The target is ribonuclease D from Candidatus Pelagibacteraceae, possibly a single domain of it.

Target sequence: MKNYKFYLSDIDGDTSLKNASSIAIDGEFSGLNPLTDKLHLLQLCDGSDFVHLVKFEGKYNAPNLKEILENNKIKKIFHFGRADLAFLKQHLDIHVTNIFDTKIGSKISRKFSPHHGLKDLCRDLININLSKEYQTSDWGKKIEEYSEDQILYACKDVLYLHKIKNELEKILKRENKLELAEQCFKFLETRTALDLVGLTGDIFEH

Starting minibinder: QTIEEFLRSANLQGVRDTGDLQRLVDRAETMEEVRKVFQAVMADGSPEGRAAVREALRDPHYRDLLQ

Computed backbone of the complex, before any changes:
């Protein structure tokens, strides 16, 4: 069953995403440097099995995405969203608010494990085994050139984040660490500002 | 599934490090259930599993859990 839709440059103005209480988000880039590299694809999921795929082909104008991502009443869920946030600000002038980060949440609440990757959290928290067969790929090509496996890989980066967040919240509450985690998620907004002025290192390191 | 039912079916002898311990701890809903996980590994686990629990108890958050 095909449970995704491509859009060029922006989501629709009447999107159902505006009514979500939380949205899972992931991006695909040409490289690691938001100042020089391109944002190619943004995946958005409201917790259903349907994924919105916004493709960028060199024009960055996304007022509908901006409205949703800057809306502080909608929770935005990332798995290690540091790079995503920097690319969104750099290319679309979007300041993402109200963030939950599943990698940060895991590091705070599950400190006995060294494993906090998306595959690990899917396995450990929700009993889903993700395949990691689709590694590095070219996201800069045209939509019609994407293989079905490549598209499914991109979709899986957001399909499970709501469930993972729910399990992490239970653990964070049990550990009495939810407020601490929320402060760390808020810091991602400052981390984005630091990254975009070239202060990419740990500012507390000697 | 209750934490007791989970622990009866768990491979406690297979707990060999703190990461293995964490996977059991992930199933607990309360700190009392975390205590039950630690007790089960101490009672029925391997020497490595017991060492993992002792390492976890060095963390101030868990230090008094088995007292």
């Amino acid at each position: 069953m095909k449970n995704y839709k491509f859009y060029l440059s922006d989501i629709d103005g009447d999107t159902s995403l505006k009514n979500a209480s939380s949205i899972a988000i992931d991006g695909e880039f040409s490289g690691l440097n938001p100042l020089t590299d391109k944002l190619h694809l943004l995946q958005l999921c409201d917790g259903s099995d349907f994924v919105h795929l916004v493709k960028f082909e060199g024009k960055y104008n996304a007022p509908n995405l901006k409205e949703i991502l800057e809306n502080n009443k909608i929770k935005k869920i990332f798995h290690f969203g540091r790079a995503d946030l920097a690319f969104l600000k750099q290319h679309l002038d979007i300041h993402v608010t109200n963030i939950f980060d599943t990698k940060i949440g895991s590091k705070i609440s599950r400190k006995f494990s060294p494993h906090h990757g998306l595959k690990d959290l899917c396995r450990d928290l929700i009993n889903i085994n993700l395949s990691k067969e689709y590694q590095t790929s070219d996201w800069g090509k045209k939509i019609e050139e994407y293989s079905e496996d490549q598209i499914l890989y991109a979709c899986k980066d957001v399909l499970y984040l709501h469930k993972i967040k729910n399990e992490l919240e239970k653990i964070l509450k049990r550990e009495n660490k939810l407020e601490l985690a929320e402060q760390c998620f808020k810091f991602l907004e400052t981390r984005t500002a630091l990254d975009l002025v070239g202060l990419t290192g740990d500012i507390f390191e000697h | 599934q209750t934490i007791e039912e989970f622990l009866r079916s768990a491979n406690l002898q297979g707990v060999r490090d703190t990461g293995d311990l964490q996977r059991l701890v992930d199933r607990a809903e309360t700190m009392e259930e975390v205590r039950k996980v630690f007790q089960a590994v101490m009672a029925d686990g391997s020497p490595e599993g017991r060492a993992a629990v002792r390492e976890a108890l060095r963390d101030p958050h868990y230090r008094d859990l088995l007292q």

Nothing here was measured in a lab: the structures are predictions, and each effect is judged from a model's assessment of the interface.

The first candidate puts serine in place of Gly19, in the binder's second helix, and the modelled interface improves. Either residue makes the same backbone-to-backbone hydrogen bond with the target's Phe112, so the contacts don't explain the gain. Serine is less flexible than glycine and may steady this stretch of backbone. This candidate becomes the current lead.

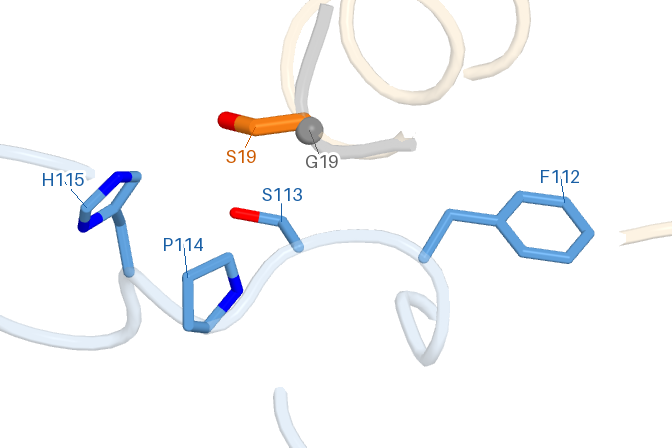
Serine (orange) in place of the binder's Gly19 (gray), with target residues Phe112, Ser113, Pro114 and His115 in blue. Each close-up shows one of several predicted models, with close polar atoms joined by dashes; the text goes by what most predictions agree on, which may be fewer bonds.

With glutamate in place of His61, in a binder loop, the modelled interface improves again. Histidine rests against the target's Glu175 and hydrogen-bonds to it, whereas glutamate forms salt bridges with the target's Lys111 and Lys177. A negative charge apparently makes better use of these nearby lysines. The current lead now carries Ser19 and Glu61.

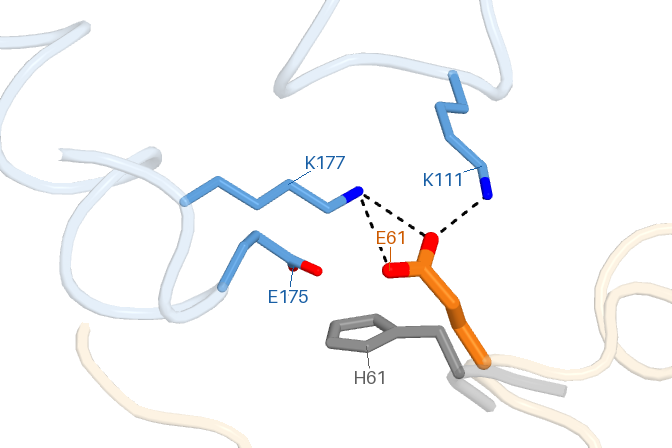
Glutamate in place of His61, with the target's Lys111, Glu175 and Lys177.

Next comes isoleucine in place of Glu61, and the modelled interface deteriorates sharply. The salt bridges to the target's lysines vanish, and isoleucine only grazes Glu175 and Lys177. Elsewhere, binder Gln22 loses its hydrogen bond to the target's Lys111 backbone, while binder Phe38 and Tyr62 stop packing against target Phe112 and Glu175, respectively. A new salt bridge from binder Glu29 to target Lys170 evidently doesn't compensate.

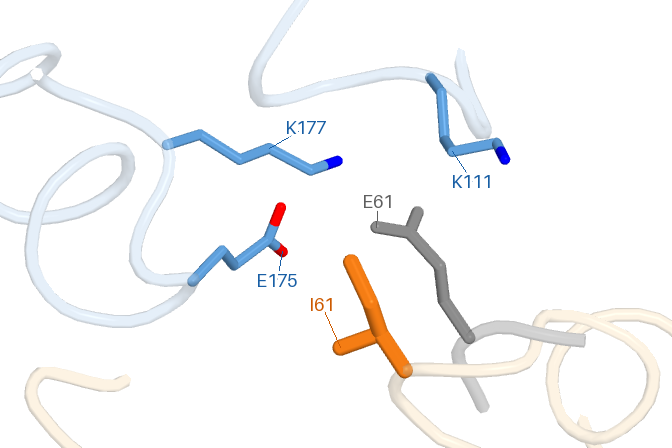
Isoleucine in place of Glu61, beside the target's Lys111, Glu175 and Lys177.

Methionine in place of Thr18, in the binder's second helix, leaves the modelled interface about the same. Threonine lies against the target's Phe112 and hydrogen-bonds to its backbone; methionine keeps only the packing, which suggests that this hydrogen bond is dispensable. Binder Glu61 also ends up near the like-charged target Glu175. The current lead keeps Thr18.

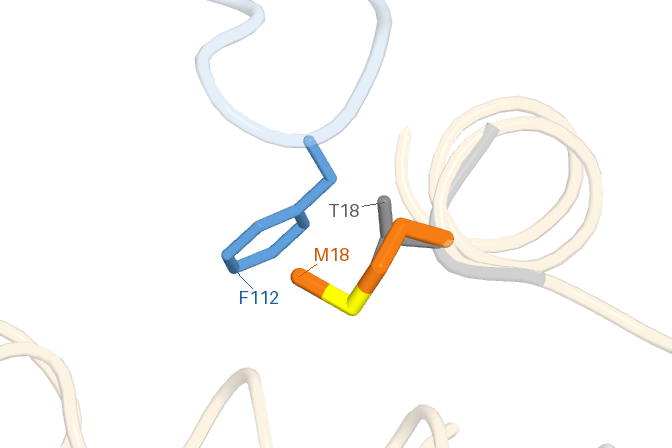
Methionine in place of Thr18, with the target's Phe112.

When serine goes in place of the binder's Glu61, the modelled interface deteriorates badly. Serine hardly reaches the target's Glu175 and Lys177, and the salt bridges are gone. Binder Asp59 gains packing against target Lys111, but binder Gln22 again loses its hydrogen bond to that lysine's backbone. Since a small polar residue and a hydrophobic one both fare poorly, the missing charge is the likely common cause.

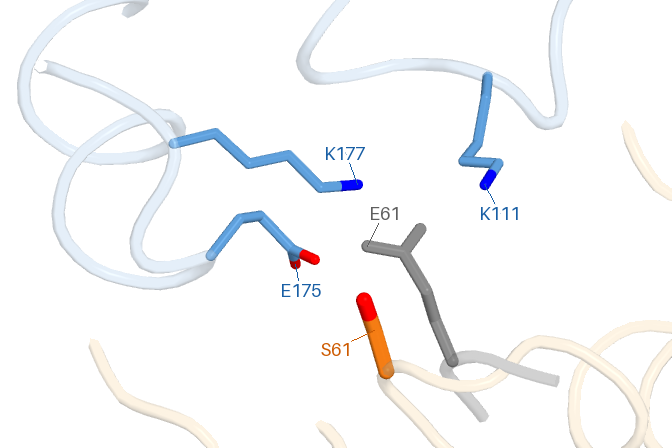
Serine in place of Glu61, near the target's Lys111, Glu175 and Lys177.

Isoleucine in place of Asp26, in the binder's second helix, makes the modelled interface deteriorate severely. Aspartate forms a salt bridge with the target's Arg110 and nestles against Arg110, Leu125 and Ile171, though it sits near the target's negative Asp124. A hydrophobic residue might seem suited to the leucine and isoleucine there, yet the binder can no longer be placed reliably. The salt bridge probably outweighs any repulsion.

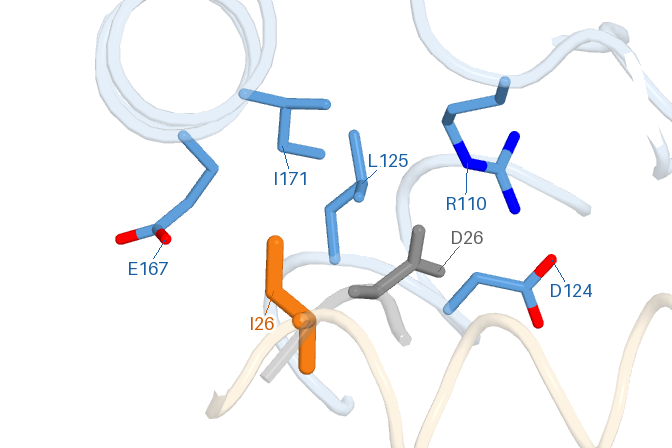
Isoleucine in place of Asp26, with the target's Arg110, Asp124, Leu125, Glu167 and Ile171.

Another candidate has glutamate in place of Gln22, a turn earlier on the same helix. The modelled interface deteriorates greatly. Glutamine fits against the target's Arg110, Phe112 and Ser113 and hydrogen-bonds to the backbone of Lys111 and Phe112. With glutamate, no dependable binding arrangement emerges. It has nearly the same shape but lacks the amide that can donate hydrogen bonds to backbone carbonyls, which may be the key loss.

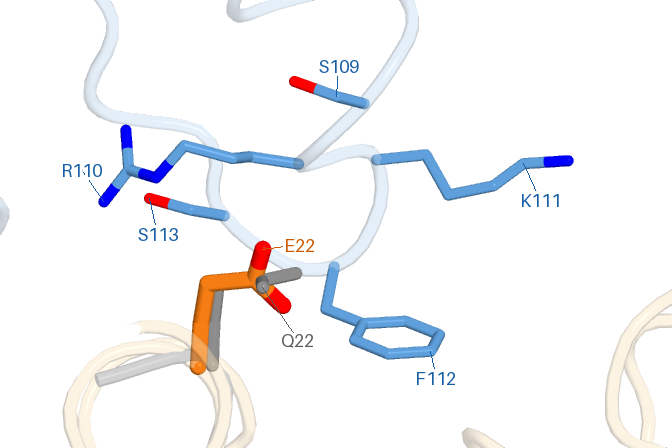
Glutamate in place of Gln22, with the target's Ser109, Arg110, Lys111, Phe112 and Ser113.

Methionine in place of Gln22 is then paired with serine in place of Ala28, in the loop after the binder's second helix, and the modelled interface deteriorates steeply. The binder's position becomes uncertain, so new contacts can't be read. Methionine cannot reproduce glutamine's side-chain hydrogen bonds, while Ala28 bonds to the target's Arg174 through its backbone, as serine could in principle. That makes position 22 the likelier culprit, but the changes aren't separated.

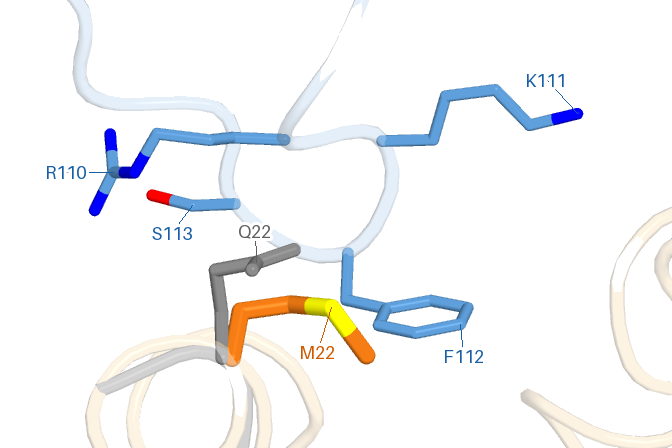
Methionine in place of Gln22, overlaid on the earlier design's pose, with the target's Arg110, Lys111, Phe112 and Ser113.

With leucine in place of Met31 in the binder's third helix and glycine in place of Ala56 in its fourth, the modelled interface deteriorates heavily. Met31 leans on the target's Arg174, and Ala56 on its Phe112. Leucine merely brushes Arg174 and Glu175, and glycine scarcely meets Phe112. Binder Tyr62 also loses its packing against target Glu175, while binder Glu61 sits close to that acid. Looser packing is a plausible cause, though neither change can be blamed alone.

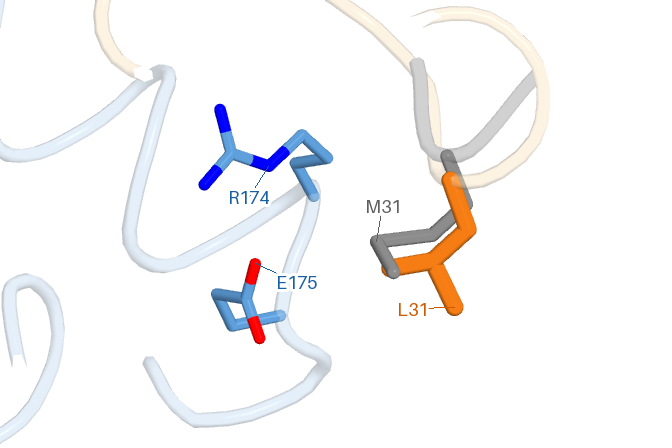
Leucine in place of Met31, beside the target's Arg174 and Glu175.

Glutamine in place of the binder's Asp26 also makes the modelled interface deteriorate sharply. The model cannot settle on a placement for this candidate. Glutamine is polar, but it is longer than aspartate and cannot form the salt bridge to the target's Arg110. Taken with the isoleucine result, this suggests that the position needs the charge, and perhaps the short reach too.

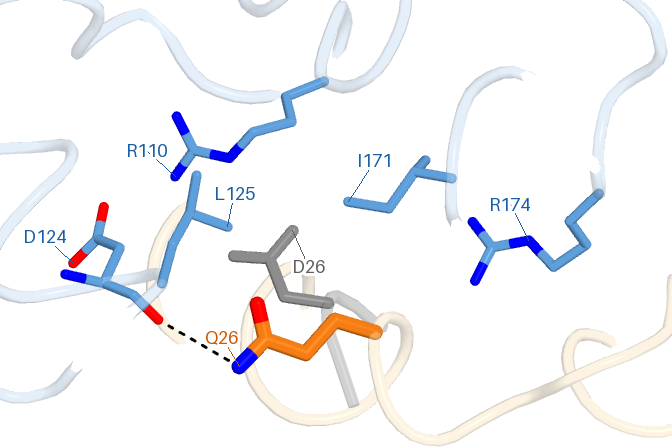
Glutamine in place of Asp26, with the target's Arg110, Asp124, Leu125, Ile171 and Arg174.

Put alanine in place of Arg23, in the binder's second helix, and the modelled interface deteriorates. Arginine packs against the target's Asp124 and forms a salt bridge with it, at the price of lying near the target's positive Arg123. Alanine makes no lasting contact with the target, and binder Glu61 comes close to target Glu175. Relief from the arginine clash seems not to repay the lost contact.

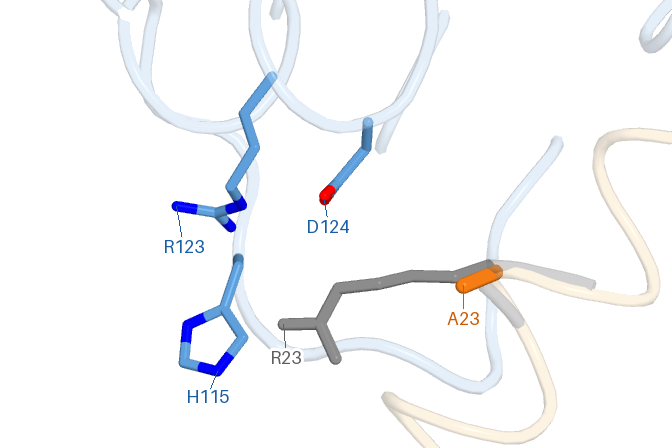
Alanine in place of Arg23, with the target's His115, Arg123 and Asp124.

Aspartate in place of the binder's Ala56 causes the modelled interface to deteriorate drastically. Alanine's methyl group sits against the target's Phe112, whereas the aspartate candidate has no trustworthy docked position. Burying a carboxylate beside a nonpolar ring means stripping away its water with little in return, which probably accounts for the result.

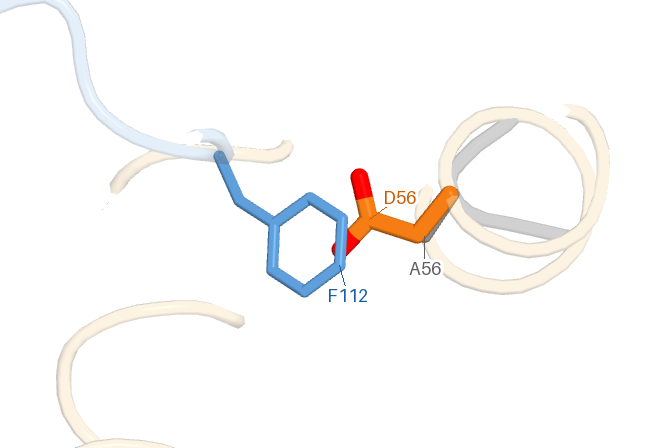
Aspartate in place of Ala56, overlaid on the earlier design's pose, with the target's Phe112.

Glycine in place of Ser19 restores the binder's starting residue, this time alongside Glu61, and the modelled interface deteriorates greatly. In the current lead, Ser19 makes its backbone hydrogen bond with the target's Phe112 and also touches Ser113. With glycine, the binding arrangement is unresolved. Serine may therefore supply a little packing as well as a steadier helix.

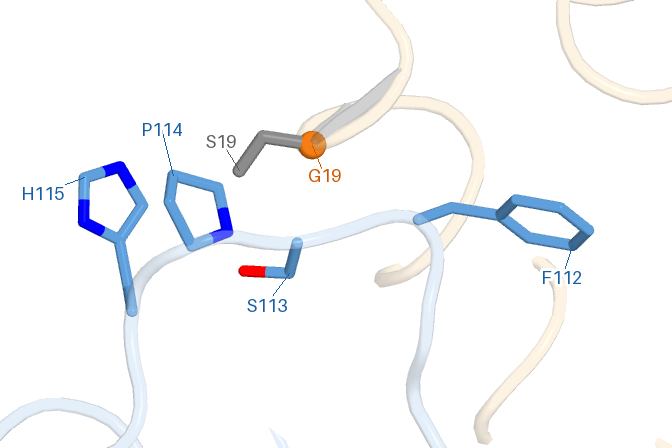
Glycine in place of Ser19, overlaid on the earlier design's pose, with the target's Phe112, Ser113, Pro114 and His115.

The next candidate combines leucine in place of Arg23 with aspartate in place of Glu33, in the binder's third helix. The modelled interface improves. Leucine still packs against the target's Asp124, giving up the salt bridge but also the like-charge encounter with target Arg123. Binder Ala28 gains packing against target Arg174, and position 33 has no steady target contact before or after. Given the alanine result, uncharged bulk at position 23 may be what helps, although neither change is tested alone. Both are carried into the current lead.

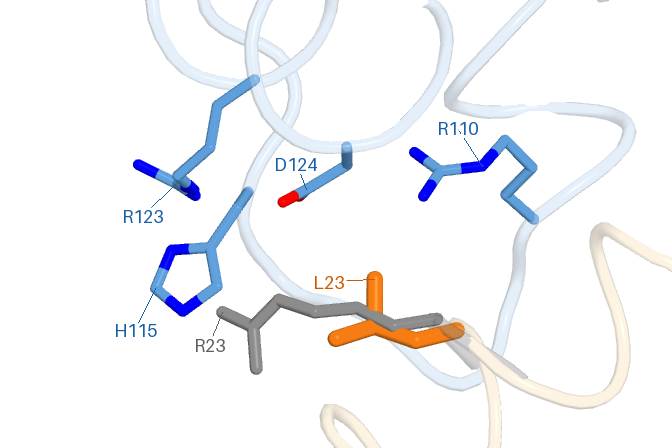
Leucine in place of Arg23, with the target's Arg110, His115, Arg123 and Asp124.

With phenylalanine in place of the binder's Ala56, the modelled interface deteriorates severely. An aromatic ring could in principle extend alanine's contact with the target's Phe112, but the model finds no convincing placement. The likeliest reading is that the space is too tight for a ring, and that this position wants something both small and nonpolar.

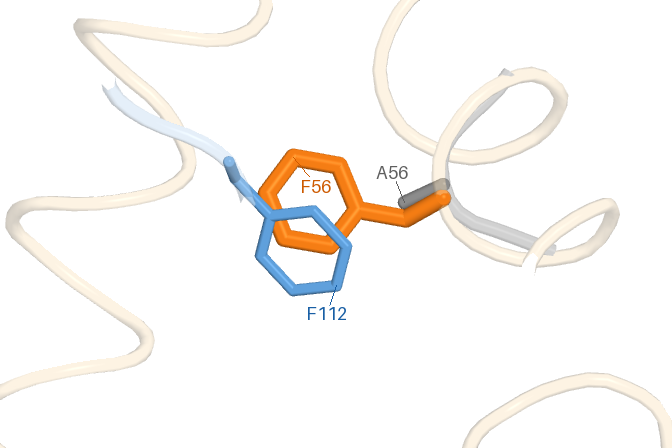
Phenylalanine in place of Ala56, overlaid on the earlier design's pose, with the target's Phe112.

Leucine in place of Ala28 and aspartate in place of Glu61, both in binder loops, together make the modelled interface deteriorate. Leu28 keeps the backbone hydrogen bond to the target's Arg174 but loses alanine's packing there. Asp61 retains the salt bridges to the target's Lys111 and Lys177, perhaps explaining why the drop is milder than with isoleucine or serine. The cost could come from the lost packing, the shorter acid or both.

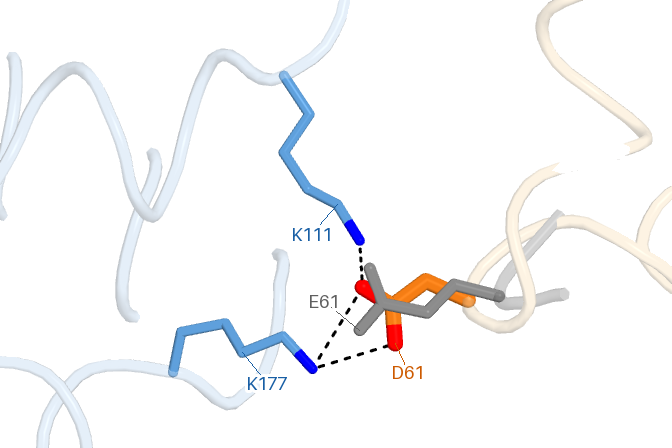
Aspartate in place of Glu61, with the target's Lys111 and Lys177.

Glutamine goes in place of Val25, in the binder's second helix, and the modelled interface deteriorates badly. Valine hydrogen-bonds to the target's Arg174 through its backbone, which glutamine could also do, so the contacts don't explain why the binder's placement becomes unreliable. Valine's side chain may help hold the binder's own helices together.

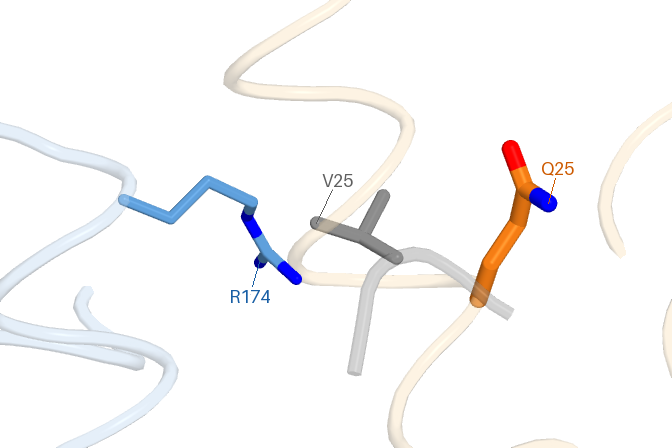
Glutamine in place of Val25, beside the target's Arg174.

The best design overall carries Ser19, Leu23, Asp33 and Glu61. Its modelled interface improves greatly on the starting one and is predicted with confidence.

Final sequence: QTIEEFLRSANLQGVRDTSDLQLLVDRAETMEDVRKVFQAVMADGSPEGRAAVREALRDPEYRDLLQ

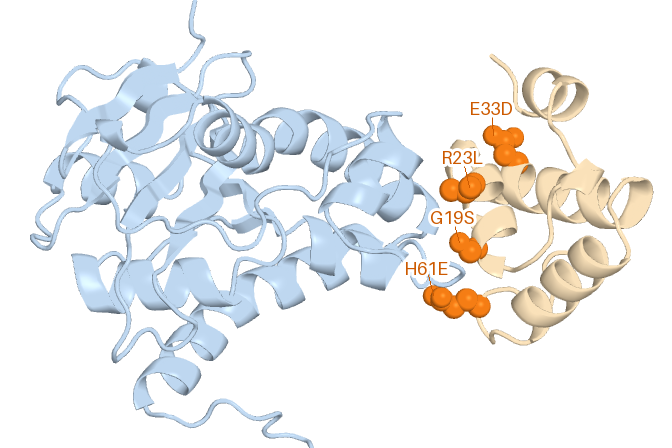
The whole final complex, with the target in pale blue, the binder in pale orange and the side chains that differ from the start as orange spheres.

The predictions favor a binder that fits closely around the target's Phe112. Binder Thr18, Gln22, Phe38, Ala56 and Tyr62 all pack against it, while Thr18, Ser19 and Gln22 hydrogen-bond to the target backbone there. Position 22 appears to need glutamine's neutral amide, position 19 prefers serine to glycine, and position 56 does best with alanine. Position 18 is more forgiving and accepts methionine.

Around that center, the predictions favor acids facing the target's basic residues: binder Asp26 for Arg110, Asp59 for Lys111, and Glu61 for Lys111 and Lys177. The target's Arg174 is held by the backbone of binder Val25 and Ala28 and by packing from Ala28, Met31 and Val34, while binder Tyr62 hydrogen-bonds to target Glu175. Binder position 23 seems to need enough bulk to reach target Asp124, with no need for a positive charge, though leucine is seen there only together with Asp33.

For predicted binding, the changes to avoid are removing the charge at binder positions 26 or 61, putting an acid at 22 or 56, crowding 56 with a ring, trimming 23 to alanine, returning 19 to glycine and replacing Val25 with glutamine.